User: The target is a DsrE/DsrF-like family protein from Litorivicinus lipolyticus, and the binder is a nanobody. What is the site like?

Target: MIALVISAPWWERSATKAGLDLAMTLASFDLPFELFIQGQACAMQNRNAPKGHPAKALSSLALYGKSAWFTDTPGDWIEGATLVTAADMNARIRACTQVIRL

Starting nanobody: QVQLVESGGGLVQAGASLRLSCAASGSRLNAPNGIRGWYRQAPGKQRELVAAIINVDDITNYADSVKGRFTISRDRAKNMVYLQMNSLKPEDTAVYYCNFKYSTWDEKYDSWGQGTQVTVSS

Predicted structure:
Amino acid sequence: MIALVISAPWWERSATKAGLDLAMTLASFDLPFELFIQGQACAMQNRNAPKGHPAKALSSLALYGKSAWFTDTPGDWIEGATLVTAADMNARIRACTQVIRL
Amino acid sequence: QVQLVESGGGLVQAGASLRLSCAASGSRLNAPNGIRGWYRQAPGKQRELVAAIINVDDITNYADSVKGRFTISRDRAKNMVYLQMNSLKPEDTAVYYCNFKYSTWDEKYDSWGQGTQVTVSS
């Protein structure tokens, strides 16, 4: 099981794009992975993300068979965000065999 | 842009092995979301993915038709990617292309080699 952890601030367009590109690649290859969105990355889950922002791709993951992920920050997020505690998130990440942090 | 050059194709008999090589040069080769891959195209068919290796942690993916027979690998110092093809079958006959993708969303940034012919006789 691969853990993909996105924690770069959501306004860092290049980092956000790289993380979401990787998620889309893993999903399109039908490779099993868990997606984790932490800290200042969590605002990418906003229902009102600006037009043309790389975070818009997050809502497209369901089209590639990835419809749920974990977040450590509460908010009015798009469908798919599952709120967990920081302790629970860390436990889930440690249970993965491979961890990719962006 | 990335430039890609394949080598190692040829004519072999069924059951034989062949190793393809792909030399790469250019910018962004080491981006974590970068993907080096092998595709093939038989006459009258669509180009299909054979094997891919993702830059981050060398995560691999294979077409079902080649699993257990083909292995993708890389040499990071030389910017080389290899395809080891074992137990070749006539249905593996195709032009094999190496490929670099920087974005899965925008195919205009894909880079392709010129292709190398692999022919497997029965």

Expert: It centers on a helical stretch including target D21, L22, M24, T25 and F29, with strand residues Q98, I100 and L102 nearby. Numbering is sequential along each chain and follows no antibody scheme. The structures are computed, so every effect on binding is a prediction rather than a measurement.

User: What does I35S+T104H do to the starting nanobody?

Expert: Computed binding goes down. Binder I35 in CDR1 and T104 in CDR3 both rest against target T25 beforehand. The mutant cannot be placed reliably, so its contacts are unknown and neither swap can be singled out.

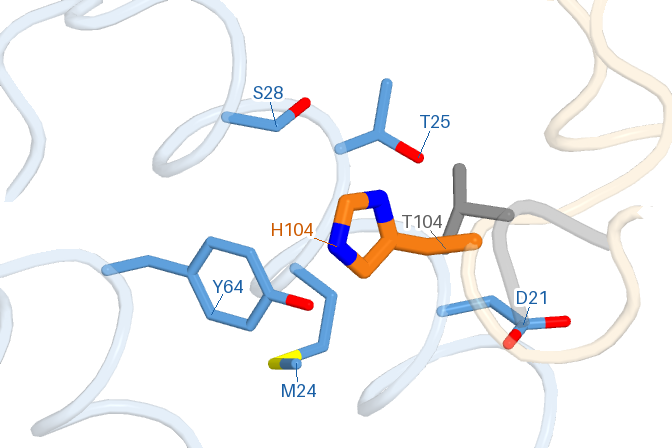
T104H near target M24, T25 and S28, with the old side chain gray, the new one orange and target residues blue. The close-ups each come from a single predicted structure, whose polar contacts are dashed; the description keeps to bonds found in a majority of the models.

User: What about S103L?

Expert: Predicted affinity is higher, making this the running best. The CDR3 serine hydrogen-bonds to target K17, whereas leucine lies against target M24, T25, S28 and Y64, with a backbone hydrogen bond to T25. Covering this largely nonpolar patch plausibly helps. The pose also shifts, and binder N33 moves its hydrogen bond from target D21 to T25.

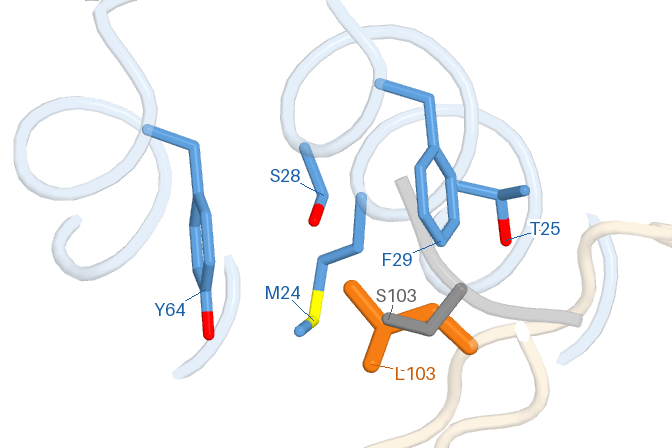
S103L near target M24, T25, S28 and Y64, with the old binder laid onto the new pose.

User: And adding P32L+I54L?

Expert: The predicted effect is positive, and both swaps carry forward. In CDR1, proline only grazes target A18, while leucine meets target A18 and L102. In CDR2, position 54 moves from target L22 to L26, and elsewhere binder W105 gains target K56. Fuller hydrophobic contact may explain the gain, though each swap's share is unknown.

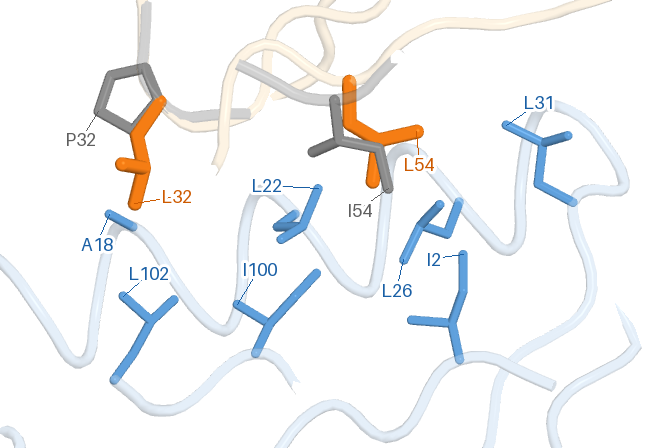
P32L+I54L near target A18, L22, L26 and L102.

User: How does L32I+Y102L+L103F fare?

Expert: Computed binding drops sharply. Binder I32 loses the leucine's hold on target A18 and L102, while binder position 102 stays marginal. F103 touches target M24, S28 and Y64 and keeps the backbone bond to T25, but no longer packs against it. Either loss could matter, despite new contacts with target F29 elsewhere.

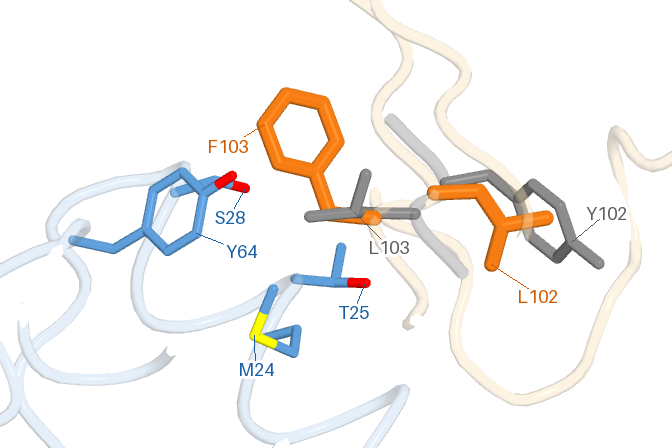
Y102L+L103F near target M24, T25, S28 and Y64.

User: What happens with K101M+Y102R?

Expert: Predicted affinity is much lower. In the running best, CDR3 K101 leans on target F29 and Y102 skims target T25 and F29. The mutant has no dependable pose, so contacts cannot explain the drop.

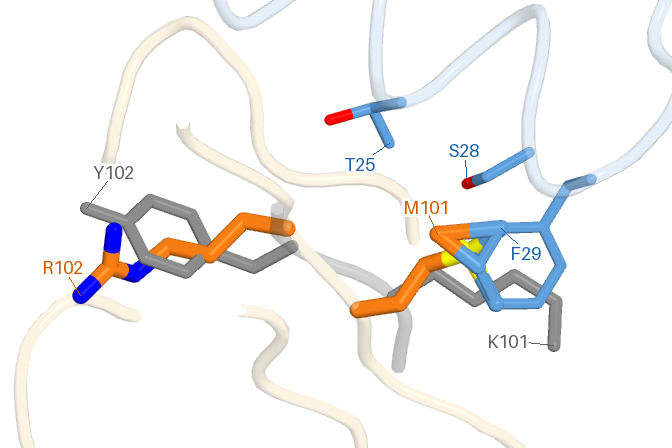
K101M+Y102R near target T25, S28 and F29.

User: And N33Y+N61F?

Expert: The predicted effect is negative. Binder Y33 still contacts target D21 and L22 but lacks the asparagine's hydrogen bond to T25. In CDR2, F61 makes fuller contact with target L31 and P32, while binder L103 stops packing against target T25. The losses around T25 may outweigh the added aromatic contact.

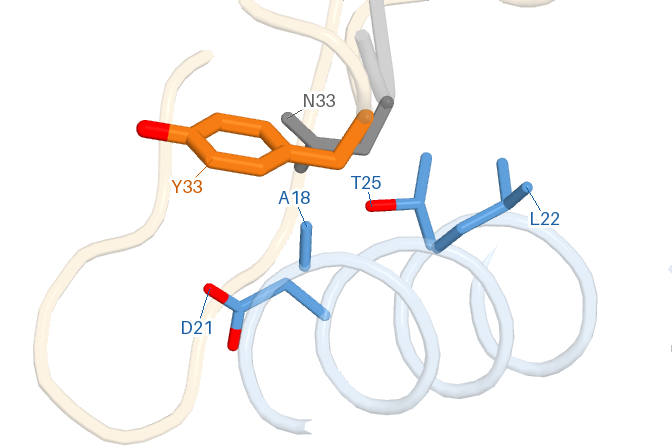
N33Y near target D21, L22 and T25.

User: What does T60I+L103I do?

Expert: Computed binding is essentially unchanged, so the running best stands. CDR2 position 60 bonds to target Q98 through its backbone, which either residue can do. Binder I103 keeps the leucine's contacts and adds target Y64. Gains around target F29 may offset binder L32 leaving target A18 and L102.

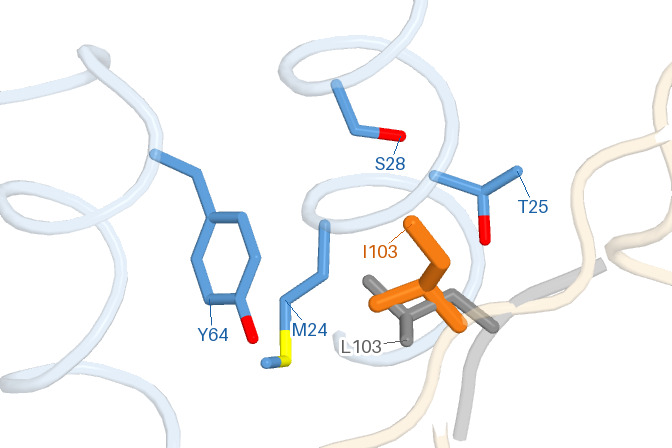
L103I near target M24, T25 and Y64.

User: How about L54F+N61S+Y102D?

Expert: The predicted effect is strongly negative. Beforehand, binder L54 sits against target L26, N61 brushes target L31 and P32, and Y102 brushes target T25 and F29. No trustworthy pose emerges, so crowding at 54 or an unwelcome charge at 102 is only a guess.

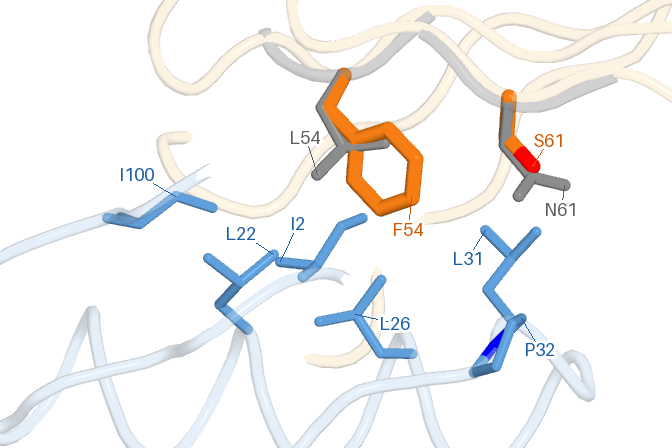
L54F+N61S near target L26, L31 and P32, with the mutant laid onto the earlier design's pose.

User: And N33R+I59L+K101V?

Expert: Computed binding falls steeply. The swaps replace binder N33, which hydrogen-bonds to target T25; I59, which covers target I2, Q98 and I100 from CDR2; and K101, which meets target F29. The mutant's placement is too uncertain to show which matters.

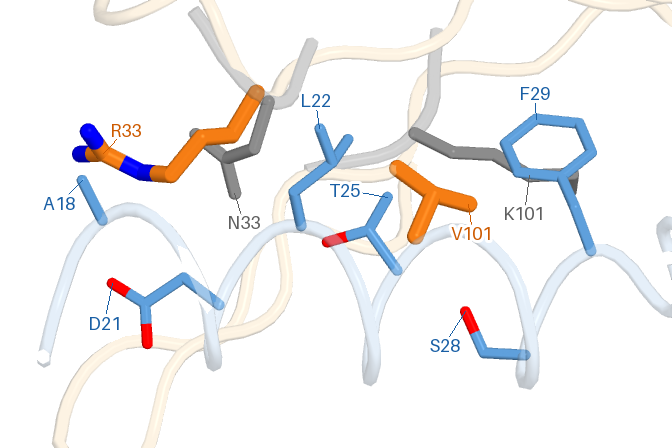
N33R+K101V near target D21, L22, T25 and F29.

User: What comes of I35N+I59Y?

Expert: Predicted affinity is far lower. Binder I35 normally touches target T25, L26 and L31, and I59 lies on the target's strands. A polar amide and a bulky ring may suit these largely nonpolar surfaces poorly, but there is no reliable pose to check.

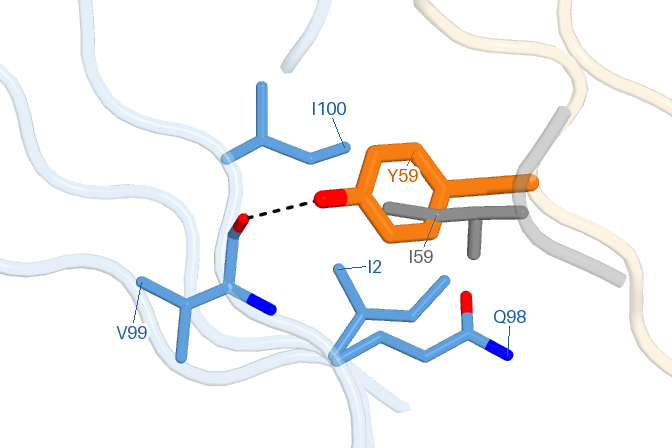
I59Y near target I2, Q98 and I100.

User: What about N61V+L103V+K108H?

Expert: Computed binding goes up, and this mutant becomes the running best. Binder V103 retains target M24, T25 and the backbone bond while adding F29 and Y64. Position 61 stays peripheral, now near target I2, and CDR3 position 108 goes from packing against target F29 to skimming F29 and Y64. Binder W105 gains target H53, and framework L49 gains target L31. The compact valine may fit better, but this mutant does not isolate it.

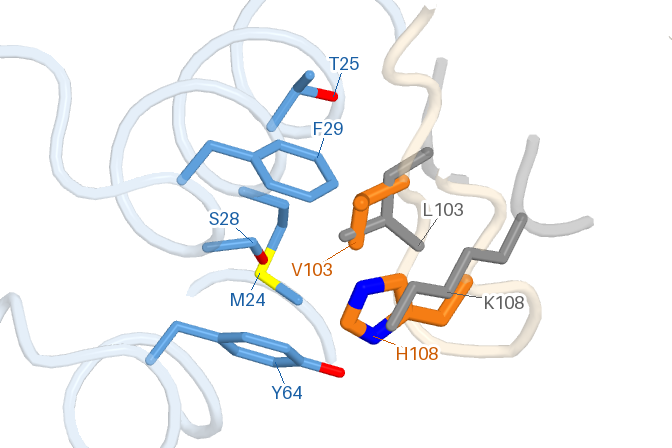
L103V+K108H near target M24, T25, F29 and Y64.

User: And L32K+V103L+T104Y?

Expert: There is a large negative predicted effect. In the running best, binder L32 meets target A18, V103 occupies the patch around target M24, and T104 touches target D21. Added charge or bulk might disturb these fits, but the mutant's contacts cannot be assigned with confidence.

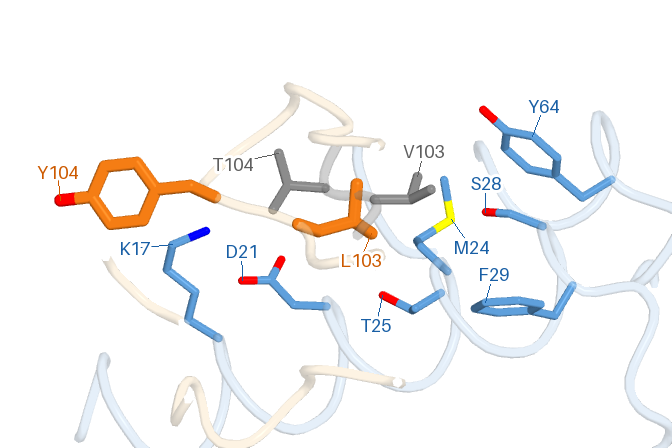
V103L+T104Y near target D21, M24, T25 and Y64.

User: What does I59H do alone?

Expert: Predicted affinity is lower. Histidine keeps target Q98 and I100 but loses I2, although binder V56 picks up target L22. This strand surface seems to prefer an aliphatic side chain to a more polar ring.

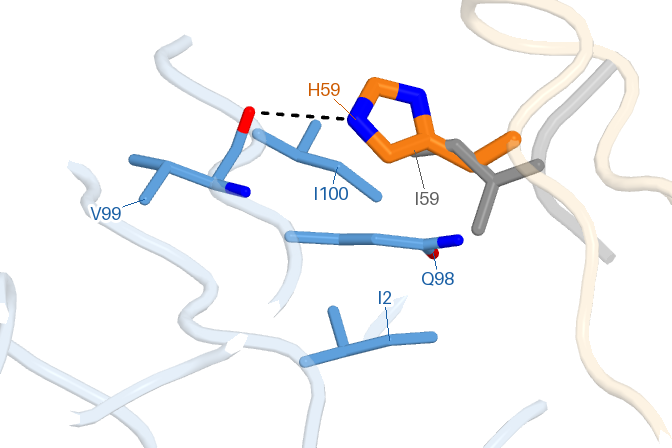
I59H near target I2, Q98 and I100.

User: How does I35Q+V103L fare?

Expert: Computed binding goes down a long way. Binder Q35 only grazes target T25, L26, F29 and L31, where isoleucine sits firmly against T25, L26 and L31. Binder L103 keeps the backbone bond but loses target F29, and L49 loses target L31. Looser nonpolar packing is a likely cause, with either swap possibly contributing.

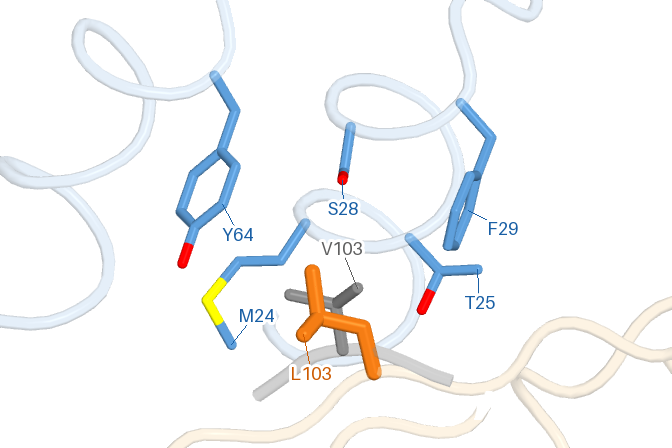
V103L near target M24, T25, F29 and Y64.

User: And G34V+K101F?

Expert: Predicted affinity is higher, so both swaps join the running best. Lysine at 101 meets only target F29, whereas phenylalanine spreads over T25, S28 and F29. Binder L49 and A52 also reach target F29, though I35 loses target L26 and I59 loses target I2. The ring plausibly covers the helix better. CDR1 position 34 has no consistent target contact either way, but an indirect contribution is possible.

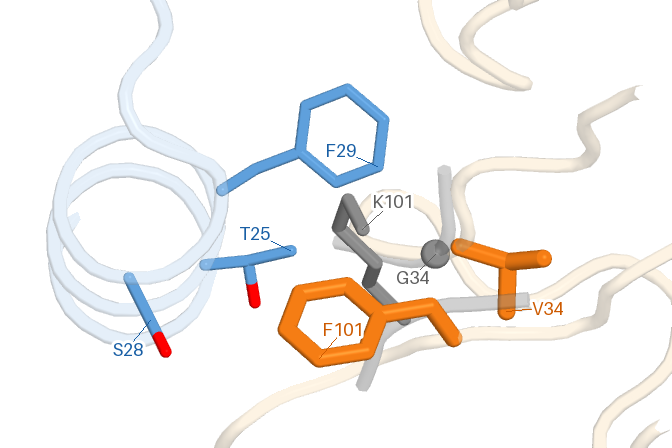
G34V+K101F with target T25, S28 and F29.

User: What about V103I?

Expert: The predicted effect is negative. Isoleucine preserves contact with target M24 and T25, including the backbone bond, but trades Y64 for S28. Both side chains are beta-branched, so the extra carbon seems to fit less well in this setting.

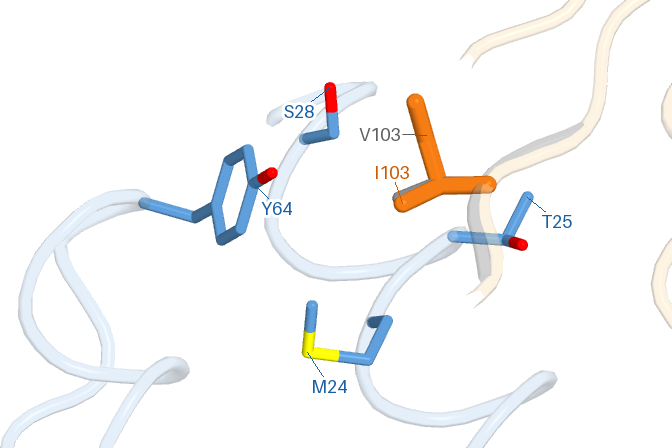
V103I near target M24, T25, S28 and Y64.

User: And V61N+F101K?

Expert: Computed binding drops greatly. Both swaps restore starting residues: binder N61 merely brushes target L31 and P32, where valine packs against L31, and K101 keeps target F29 but gives up T25 and S28. Binder L32 also loses target A18 and L102. This supports V61 and F101 as a pair without separating them.

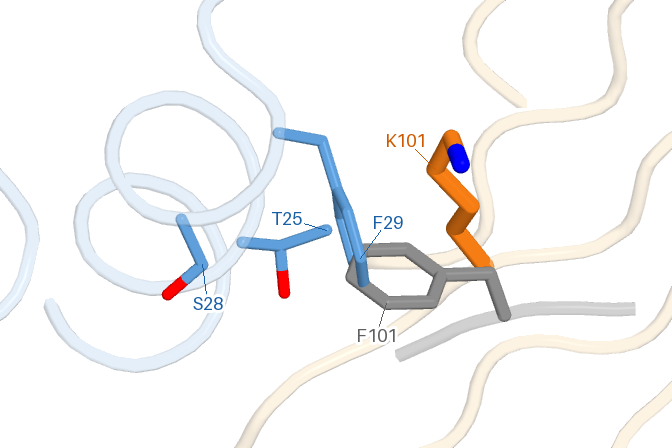
F101K near target T25, S28 and F29.

User: Which design comes out best overall?

Expert: The one carrying P32L+G34V+I54L+N61V+K101F+S103V+K108H relative to the start. Its predicted affinity is far higher, and its interface is modelled with confidence.

Final nanobody: QVQLVESGGGLVQAGASLRLSCAASGSRLNALNVIRGWYRQAPGKQRELVAAILNVDDITVYADSVKGRFTISRDRAKNMVYLQMNSLKPEDTAVYYCNFFYVTWDEHYDSWGQGTQVTVSS

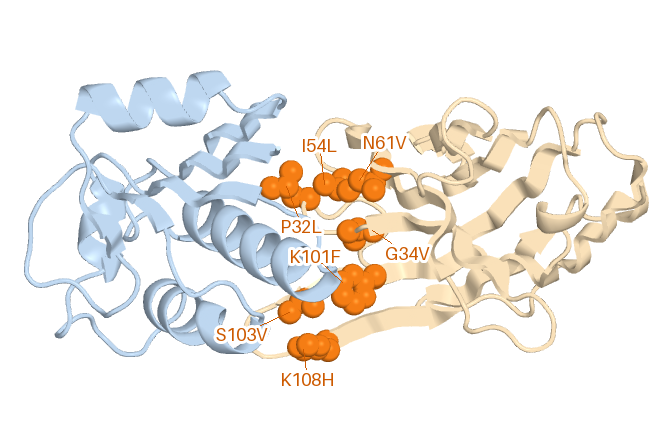
The whole final complex, with the target pale blue, the binder pale orange and side chains that differ from the start as orange spheres.

User: What does this target want from a binder?

Expert: The predictions favor closely fitted nonpolar cover over the target's helix. The clearest evidence is at binder 103, which lies against target M24, T25 and Y64 and bonds to T25 through its backbone. In single swaps, leucine beats serine and, later, valine beats isoleucine, suggesting a compact hydrophobic residue. Beside it, aromatic F101 covers target T25, S28 and F29, and W105, never varied, meets target M24, H53, K56 and A57.

Around that core, the favored design keeps binder N33 hydrogen-bonded to target T25 and otherwise relies largely on aliphatic side chains: L32 on target A18 and L102, I35 on target T25 and F29, L54 and V61 on target L31, and I59 on target Q98 and I100.

The predictions argue against histidine at binder 59 and against enlarging V103. Polar residues at 35, bulky ones at 33 or 104, and charges at 102 also look worth avoiding, though less certainly, since those swaps appear only alongside others.